Q: A glutamate lies in a strand of this site, close to a leucine and a tyrosine. What protein is it part of?

A: A carboxypeptidase regulatory-like domain-containing protein from Nostocales, possibly just one domain of it. The binder is a nanobody. Every structure and binding outcome here is computed, not measured.

Q: The target's sequence is: MQVVEGSYTPILIPLQPAYTLAGTLTDSKGNPIAGAKVEAIDNSSKSSVISITNNAGVFYLEQLRQGTYQLKVNTKSVEPNTITIKADANTLQELNLKLP

The nanobody starts as: QVQLQESGGGLVQAGGSLRLSCAASGSISSFRFTTWYRQAPGKQREWVATMGFSGRATYASSVEGRFTLSRDNAKNTVYLQMNSLKPEDTAVYYCNLVQRRGDYWGQGTQVTVSS

Backbone model:
């Protein structure tokens, strides 16, 4: 490899969109669940994002990439239990979760 | 910072209607959740209804079918239309706004339903 004086090829890293899923967590009767750990686990990378619900059951899962995620609440299954973020999706989506 | 102002409370006879307003000012995010709670004397604060930023609304079973959330995004205001009011709806109603970085409360507005 030869290095040319005064030059180098810059590395171009394309910006990847960051996505937010936000919504409410409710029990089977529709009541909000506070203080619960909502987790989105990327099926491919296995990395995860966590949000703690507030008194109205509100959560914000931020800095997600496109992909398919497994959804859990306090390590338990939730409805829906998966979501897919497509490349052309809005960067902010409302996602409402219910414990079975 | 965000400030919330509730209005529209008052005294109404059973079967009547009121519309509560929750007006938000300050650094308002389009990704906000607005919740109404109520608290009767000697009771715990009770969840009433929540509106998400998509416009989807959910209601406690005790008010579903009688109460309706709506919003005016240009005024950063959420409305709670309360129809077919009952004496058990008597409470101080509190507006709560949650956004990415903040959980804000109004001071409350009194609703009194006489029989």
């Amino acid at each position: 490899m030869q290095v040319v004086e005064g030059s180098y090829t810059p590395i171009l890293i394309p910006l990847q969109p960051a996505y937010t899923l936000a919504g409410t967590l409710t029990d089977s009767k529709g009541n909000p669940i506070a203080g619960a750990k909502v987790e989105a686990i990327d099926n491919s990378s296995k990395s995860s994002v966590i949000s703690i619900t507030n008194n109205a059951g509100v959560f914000y899962l931020e800095q997600l990439r496109q992909g398919t995620y497994q959804l859990k609440v306090n390590t338990k299954s939730v409805e829906p239990n998966t979501i897919t973020i497509k490349a052309d999706a809005n960067t902010l989506q409302e996602l409402n979760l219910k414990l079975p | 910072q965000v400030q919330l102002q509730e209005s529209g409370g008052g005294l109404v006879q059973a079967g009547g209607s009121l519309r509560l307003s929750c007006a938000a000012s300050g650094s308002i995010s389009s990704f906000r959740f607005t919740t109404w709670y109520r608290q009767a004397p000697g009771k715990q604060r009770e969840w009433v209804a929540t509106m998400g930023f998509s416009g989807r609304a959910t209601y406690a079973s005790s008010v579903e079918g009688r109460f309706t959330l709506s919003r005016d995004n240009a005024k950063n205001t959420v409305y709670l239309q309360m129809n077919s009011l009952k004496p058990e709806d008597t409470a101080v109603y509190y507006c709560n706004l949650v956004q990415r970085r903040g959980d804000y409360w109004g001071q409350g507005t009194q609703v009194t339903v006489s029989s």

Where do they meet?

A: With each chain numbered sequentially, the nanobody's CDR1 lies on target strand residues including V58 and Y60. CDR2 meets that glutamate, E94, while R100 in CDR3 forms a salt bridge with target E62. This design is the first baseline.

Q: Does D103E show enhanced predicted affinity over the baseline?

A: No, comparable. This CDR3 residue only grazes target N54, whether as aspartate or as the longer glutamate. Framework Y37 picks up a contact with target N55, to no evident benefit.

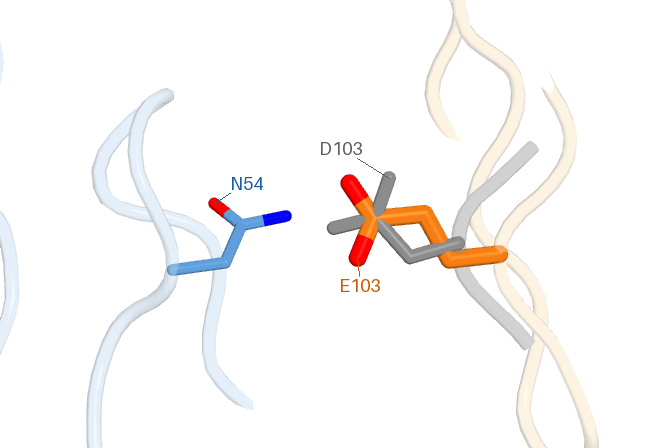
D103E near target N54, with the old side chain in gray, the new one in orange and target residues in blue. Only one of the repeated predictions is pictured each time, with dashes for its possible hydrogen bonds; the discussion ignores those that don't recur across predictions.

Q: Tighter or looser predicted binding after F31W?

A: Neither, really. In CDR1, tryptophan rests against target L92 and keeps the backbone hydrogen bond to target Y60, just as phenylalanine does. The larger ring finds nothing new.

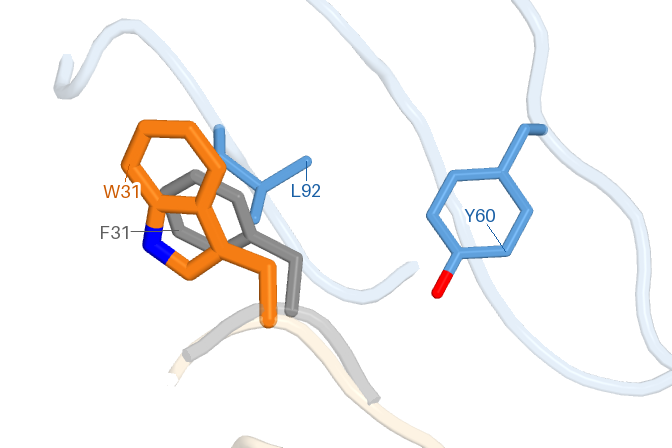
F31W with target Y60 and L92.

Q: Where is G52I/S54G predicted to stand relative to the baseline?

A: Behind it. In CDR2, I52 gains packing against target T24 and E94, but G54 gives up the serine's hydrogen bonds to E94. Neighboring F53 loses its backbone bond to E94 too. The new packing probably cannot repay those losses, though either substitution could be responsible.

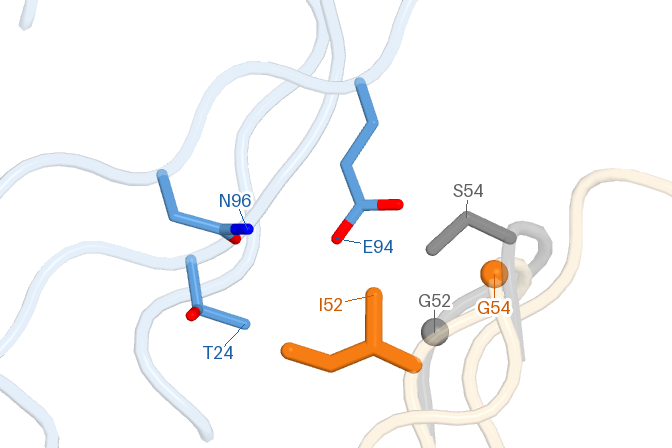
G52I/S54G with target T24, E94 and N96.

Q: What is the expected effect of R56D on binding?

A: Essentially none. The CDR2 arginine lies against target N96. Aspartate drops that contact and brings a negative charge near target E94. That would normally be unfavorable, so the position seems tolerant.

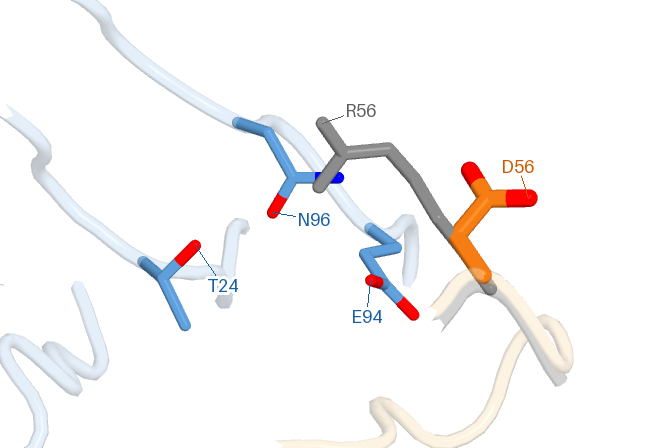
R56D with target T24, E94 and N96.

Q: Is R56L predicted to bind worse than the baseline?

A: No, they're comparable. Leucine only brushes target E94 and N96, suggesting that neither the arginine's charge nor its contact with N96 contributes much.

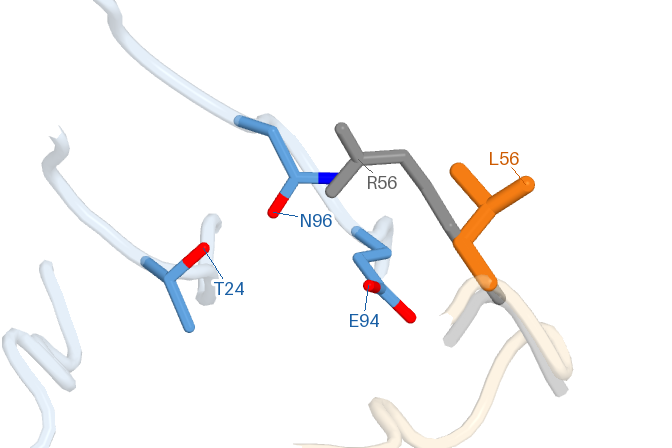
R56L with target T24, E94 and N96.

Q: Does R56W enhance the modelled affinity?

A: No, it stays about the same. Tryptophan leans on target N96 as arginine does, and its broad ring adds no other partner. The starting design remains the baseline.

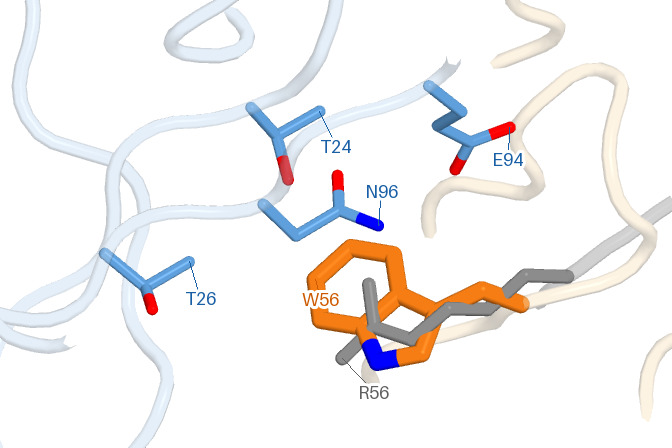
R56W with target T24, T26, E94 and N96.

Q: Is binding predicted to be tighter or looser after F53Q/S54R?

A: Looser. The F53 ring spans target A22, L92, Q93 and E94, whereas glutamine holds only E94. R54 loses the serine's hydrogen bonds and settles on no partner, although its charge might seem to suit a glutamate. Either loss could explain the decline.

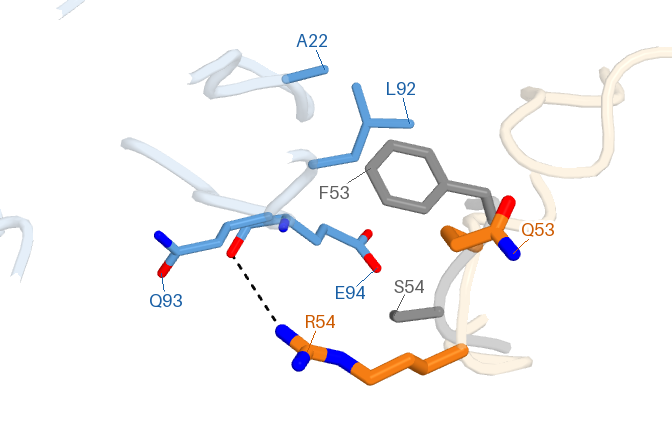
F53Q/S54R with target A22, L92, Q93 and E94.

Q: Where do the predictions place F33Y?

A: Behind the baseline. F33, in CDR1, covers target A22, G23, T24, V58 and Y60. Tyrosine keeps all that and adds hydrogen bonds to E94 and the backbone of A22 and G23. However, the nanobody's F53 and S54 both lose their backbone bonds to E94, so accommodating the hydroxyl appears to disturb CDR2.

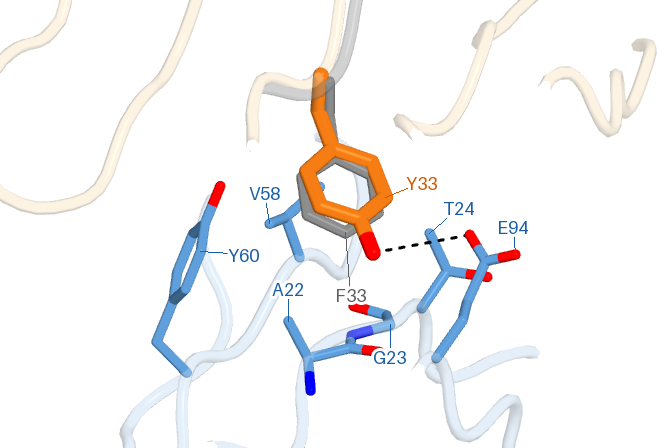
F33Y with target A22, G23, T24, V58, Y60 and E94.

Q: What should F31M do to binding?

A: It is expected to enhance it, and this design becomes the baseline. Methionine keeps the backbone bond to target Y60 and the contact with L92, and also nestles against T20 and Y60, although the nanobody's F53 comes off L92. A flexible chain may fit this surface better than the rigid rings of phenylalanine or tryptophan.

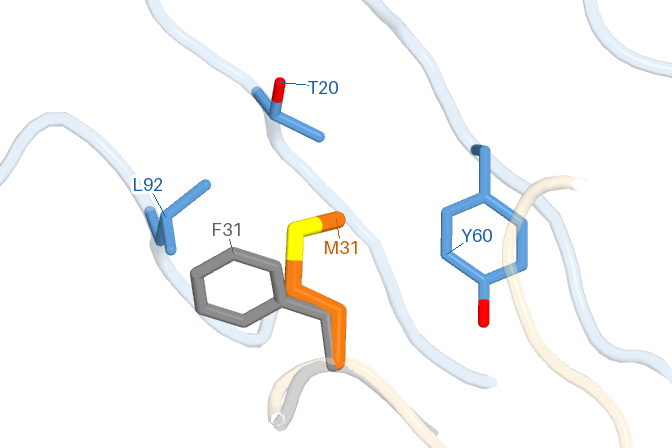
F31M with target T20, Y60 and L92.

Q: Is F33Q/G52R predicted to be worse than this baseline?

A: Yes, far worse. The prediction no longer places the nanobody reliably, so there are no new contacts to interpret. Replacing a well-packed ring with a polar chain could be costly, as could putting arginine where glycine sits, but the effects cannot be separated.

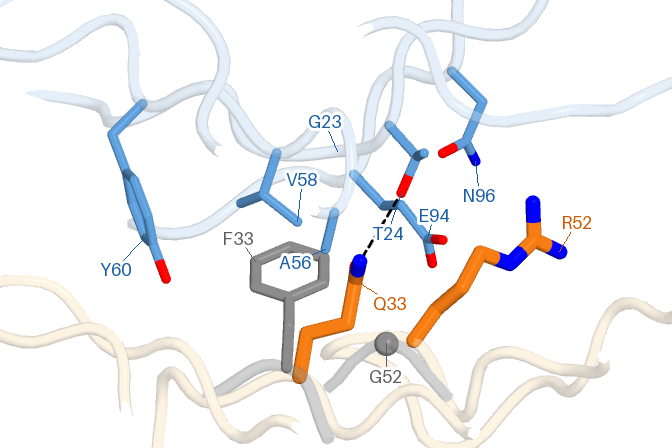
F33Q/G52R with target G23, T24, A56, V58, Y60, E94 and N96.

Q: Does R56Y show enhanced predicted affinity?

A: Yes, enhanced, and it joins F31M in the baseline. With M31 present, the arginine only skims target E94 and N96, whereas tyrosine sits against N96. A flat ring can lie well against an amide, but tryptophan reaches N96 without a gain in the earlier background, so this contact is not a full explanation.

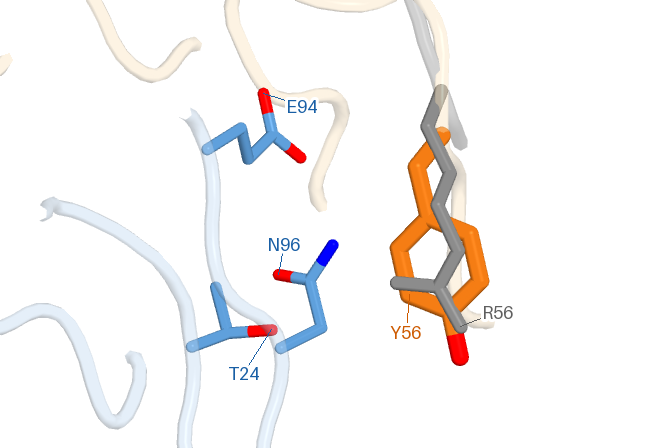
R56Y with target T24, E94 and N96.

Q: Tighter or looser in the model after F33L/T35Y?

A: Much looser, with no dependable binding arrangement. These CDR1 substitutions remove the F33 ring and put a large side chain where T35 meets target A56. Lost packing and crowding are both plausible causes.

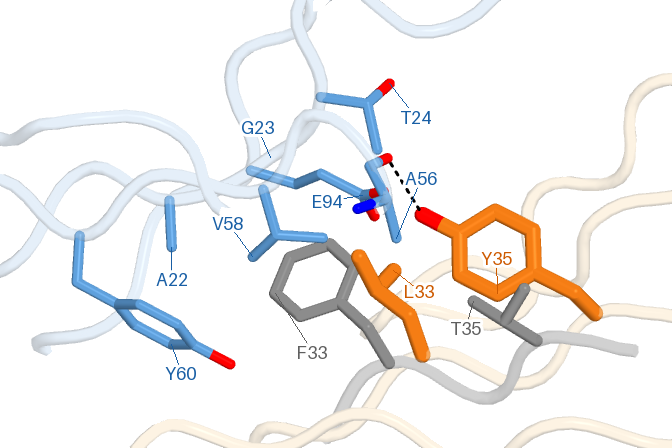
F33L/T35Y with target A22, G23, T24, A56, V58, Y60 and E94.

Q: Where is Y59F/D103E predicted to stand?

A: Ahead of the baseline, and both substitutions are carried forward. The contacts do not explain why. In CDR2, Y59 grazes target G30 and F59 has no lasting contact, while E103 just reaches target N54, which D103 here does not. D103E alone is neutral in the starting design, but neither substitution is tested singly in this background.

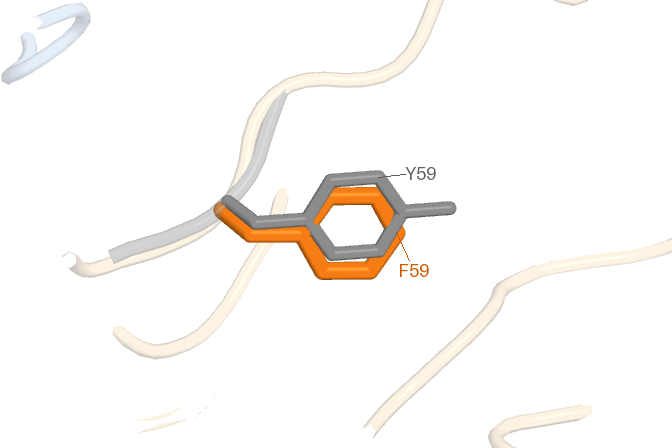
Y59F, with no target residue close enough to be drawn.

Q: What is the expected effect of F33I?

A: Greatly diminished binding. Of the patch that phenylalanine covers, isoleucine retains only target G23 and V58. The nanobody also loses baseline contacts elsewhere: R32 against target L92, and a backbone bond from R100 to target Y60. A branched hydrophobic chain apparently cannot stand in for the flat ring.

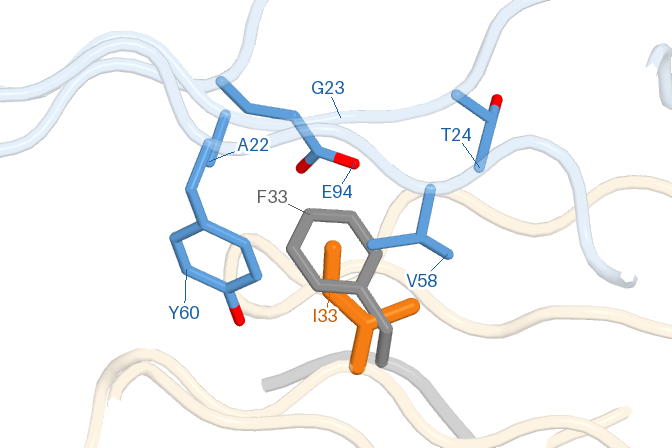
F33I with target A22, G23, T24, V58, Y60 and E94.

Q: Is F53L worse at binding in the predictions?

A: Yes, far worse. Leucine keeps target L92 and E94, backbone bond included, but misses Q93. The nanobody's S54 no longer packs against E94, and R100 loses its bond to Y60. The ring's breadth may help seat the surrounding interface.

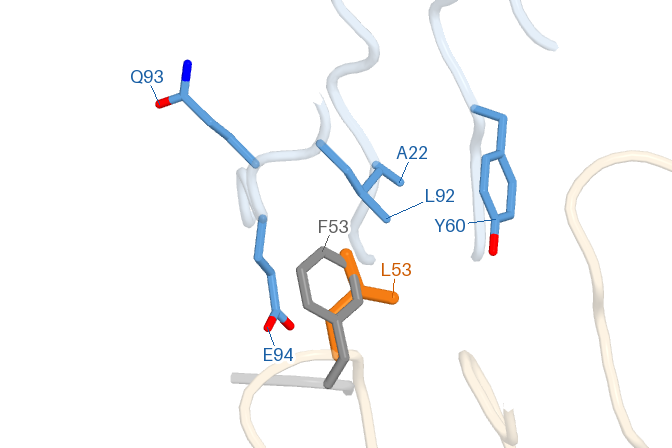
F53L with target A22, Y60, L92, Q93 and E94.

Q: Does F53V/Y56F enhance predicted affinity?

A: No, it is greatly diminished. Valine keeps the backbone bond to target E94 but packs only against L92, and F56, lacking the hydroxyl, hardly reaches target N96. The nanobody's R32 and R100 lose their links to L92 and Y60. The result fits a need for a ring at 53, but Y56F may share the blame.

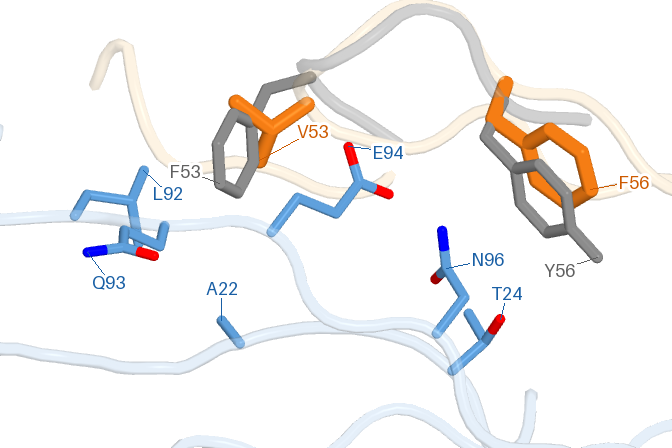
F53V/Y56F with target A22, T24, L92, Q93, E94 and N96.

Q: Tighter or looser predicted binding after G52Y?

A: Much looser. Glycine scarcely meets target E94, while tyrosine hydrogen-bonds to T24 and presses against T24, E94 and N96. Yet neighboring F53 loses Q93 and its backbone bond to E94, as it also does in G52I/S54G. Bulk here probably pushes CDR2 out of position.

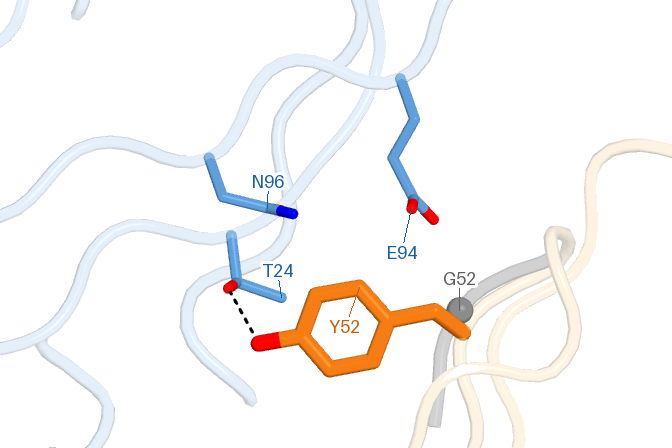
G52Y with target T24, E94 and N96.

Q: Where does S54F stand in the predictions?

A: Far behind the baseline. Phenylalanine keeps the backbone bond to target E94 and reaches L92, but gives up the serine's side-chain hydrogen bond and packing against E94. The nanobody's R32 also leaves L92, and R100 loses its bond to Y60. A small hydroxyl seems to suit the carboxylate better than a hydrophobic ring.

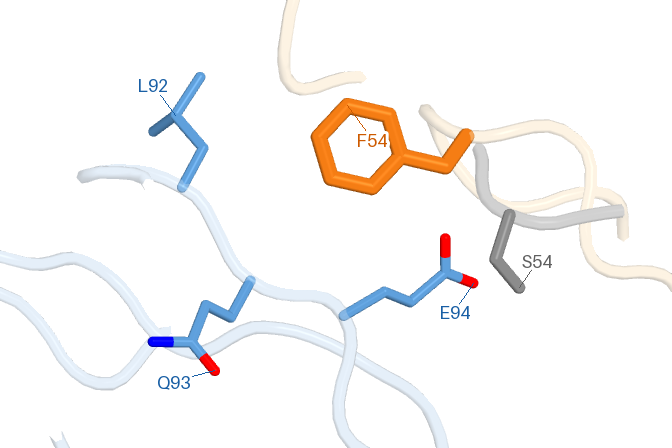
S54F with target L92, Q93 and E94.

Q: Which design is best overall?

A: F31M/R56Y/Y59F/D103E, which is predicted to bind far better than the start, with a confidently modelled interface. Its sequence is: QVQLQESGGGLVQAGGSLRLSCAASGSISSMRFTTWYRQAPGKQREWVATMGFSGYATFASSVEGRFTLSRDNAKNTVYLQMNSLKPEDTAVYYCNLVQRRGEYWGQGTQVTVSS

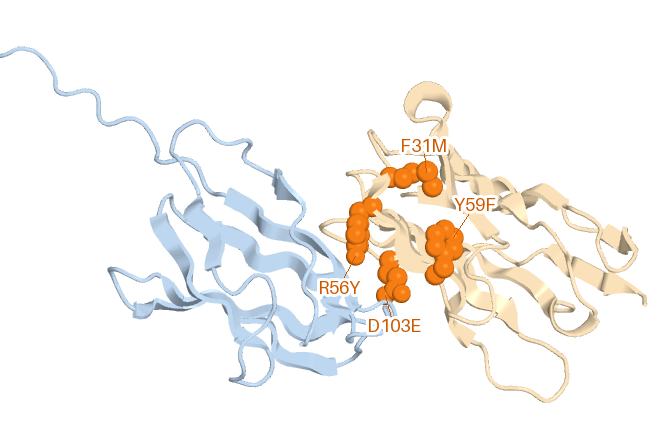
The final complex, with the target in pale blue, the nanobody in pale orange and the side chains that differ from the start as orange spheres.

Q: What does this target want from a binder?

A: The predictions favor phenylalanine at nanobody position 33, over the target patch of A22, G23, T24, V58 and Y60, and another at 53, across target L92, Q93 and E94. Beside that ring they favor glycine at 52 and serine at 54, which leave the backbones of 53 and 54 and the serine hydroxyl bonded to E94.

Position 56 is more tolerant, with tyrosine against target N96 preferred. Methionine is favored at 31, although its contacts do not persist in the final model, and F59 with E103 helps for unclear reasons. The nanobody's R32, T35 and W47 rest on target L92, A56 and P32 respectively, and R100 holds target Y60 and E62, but none of these is varied on its own.

The predictions argue against aliphatic replacements for either central ring, a hydroxyl at 33, and bulk at 52 or 54. Extra contacts do not pay when they come at the cost of CDR2's hydrogen bonds to E94.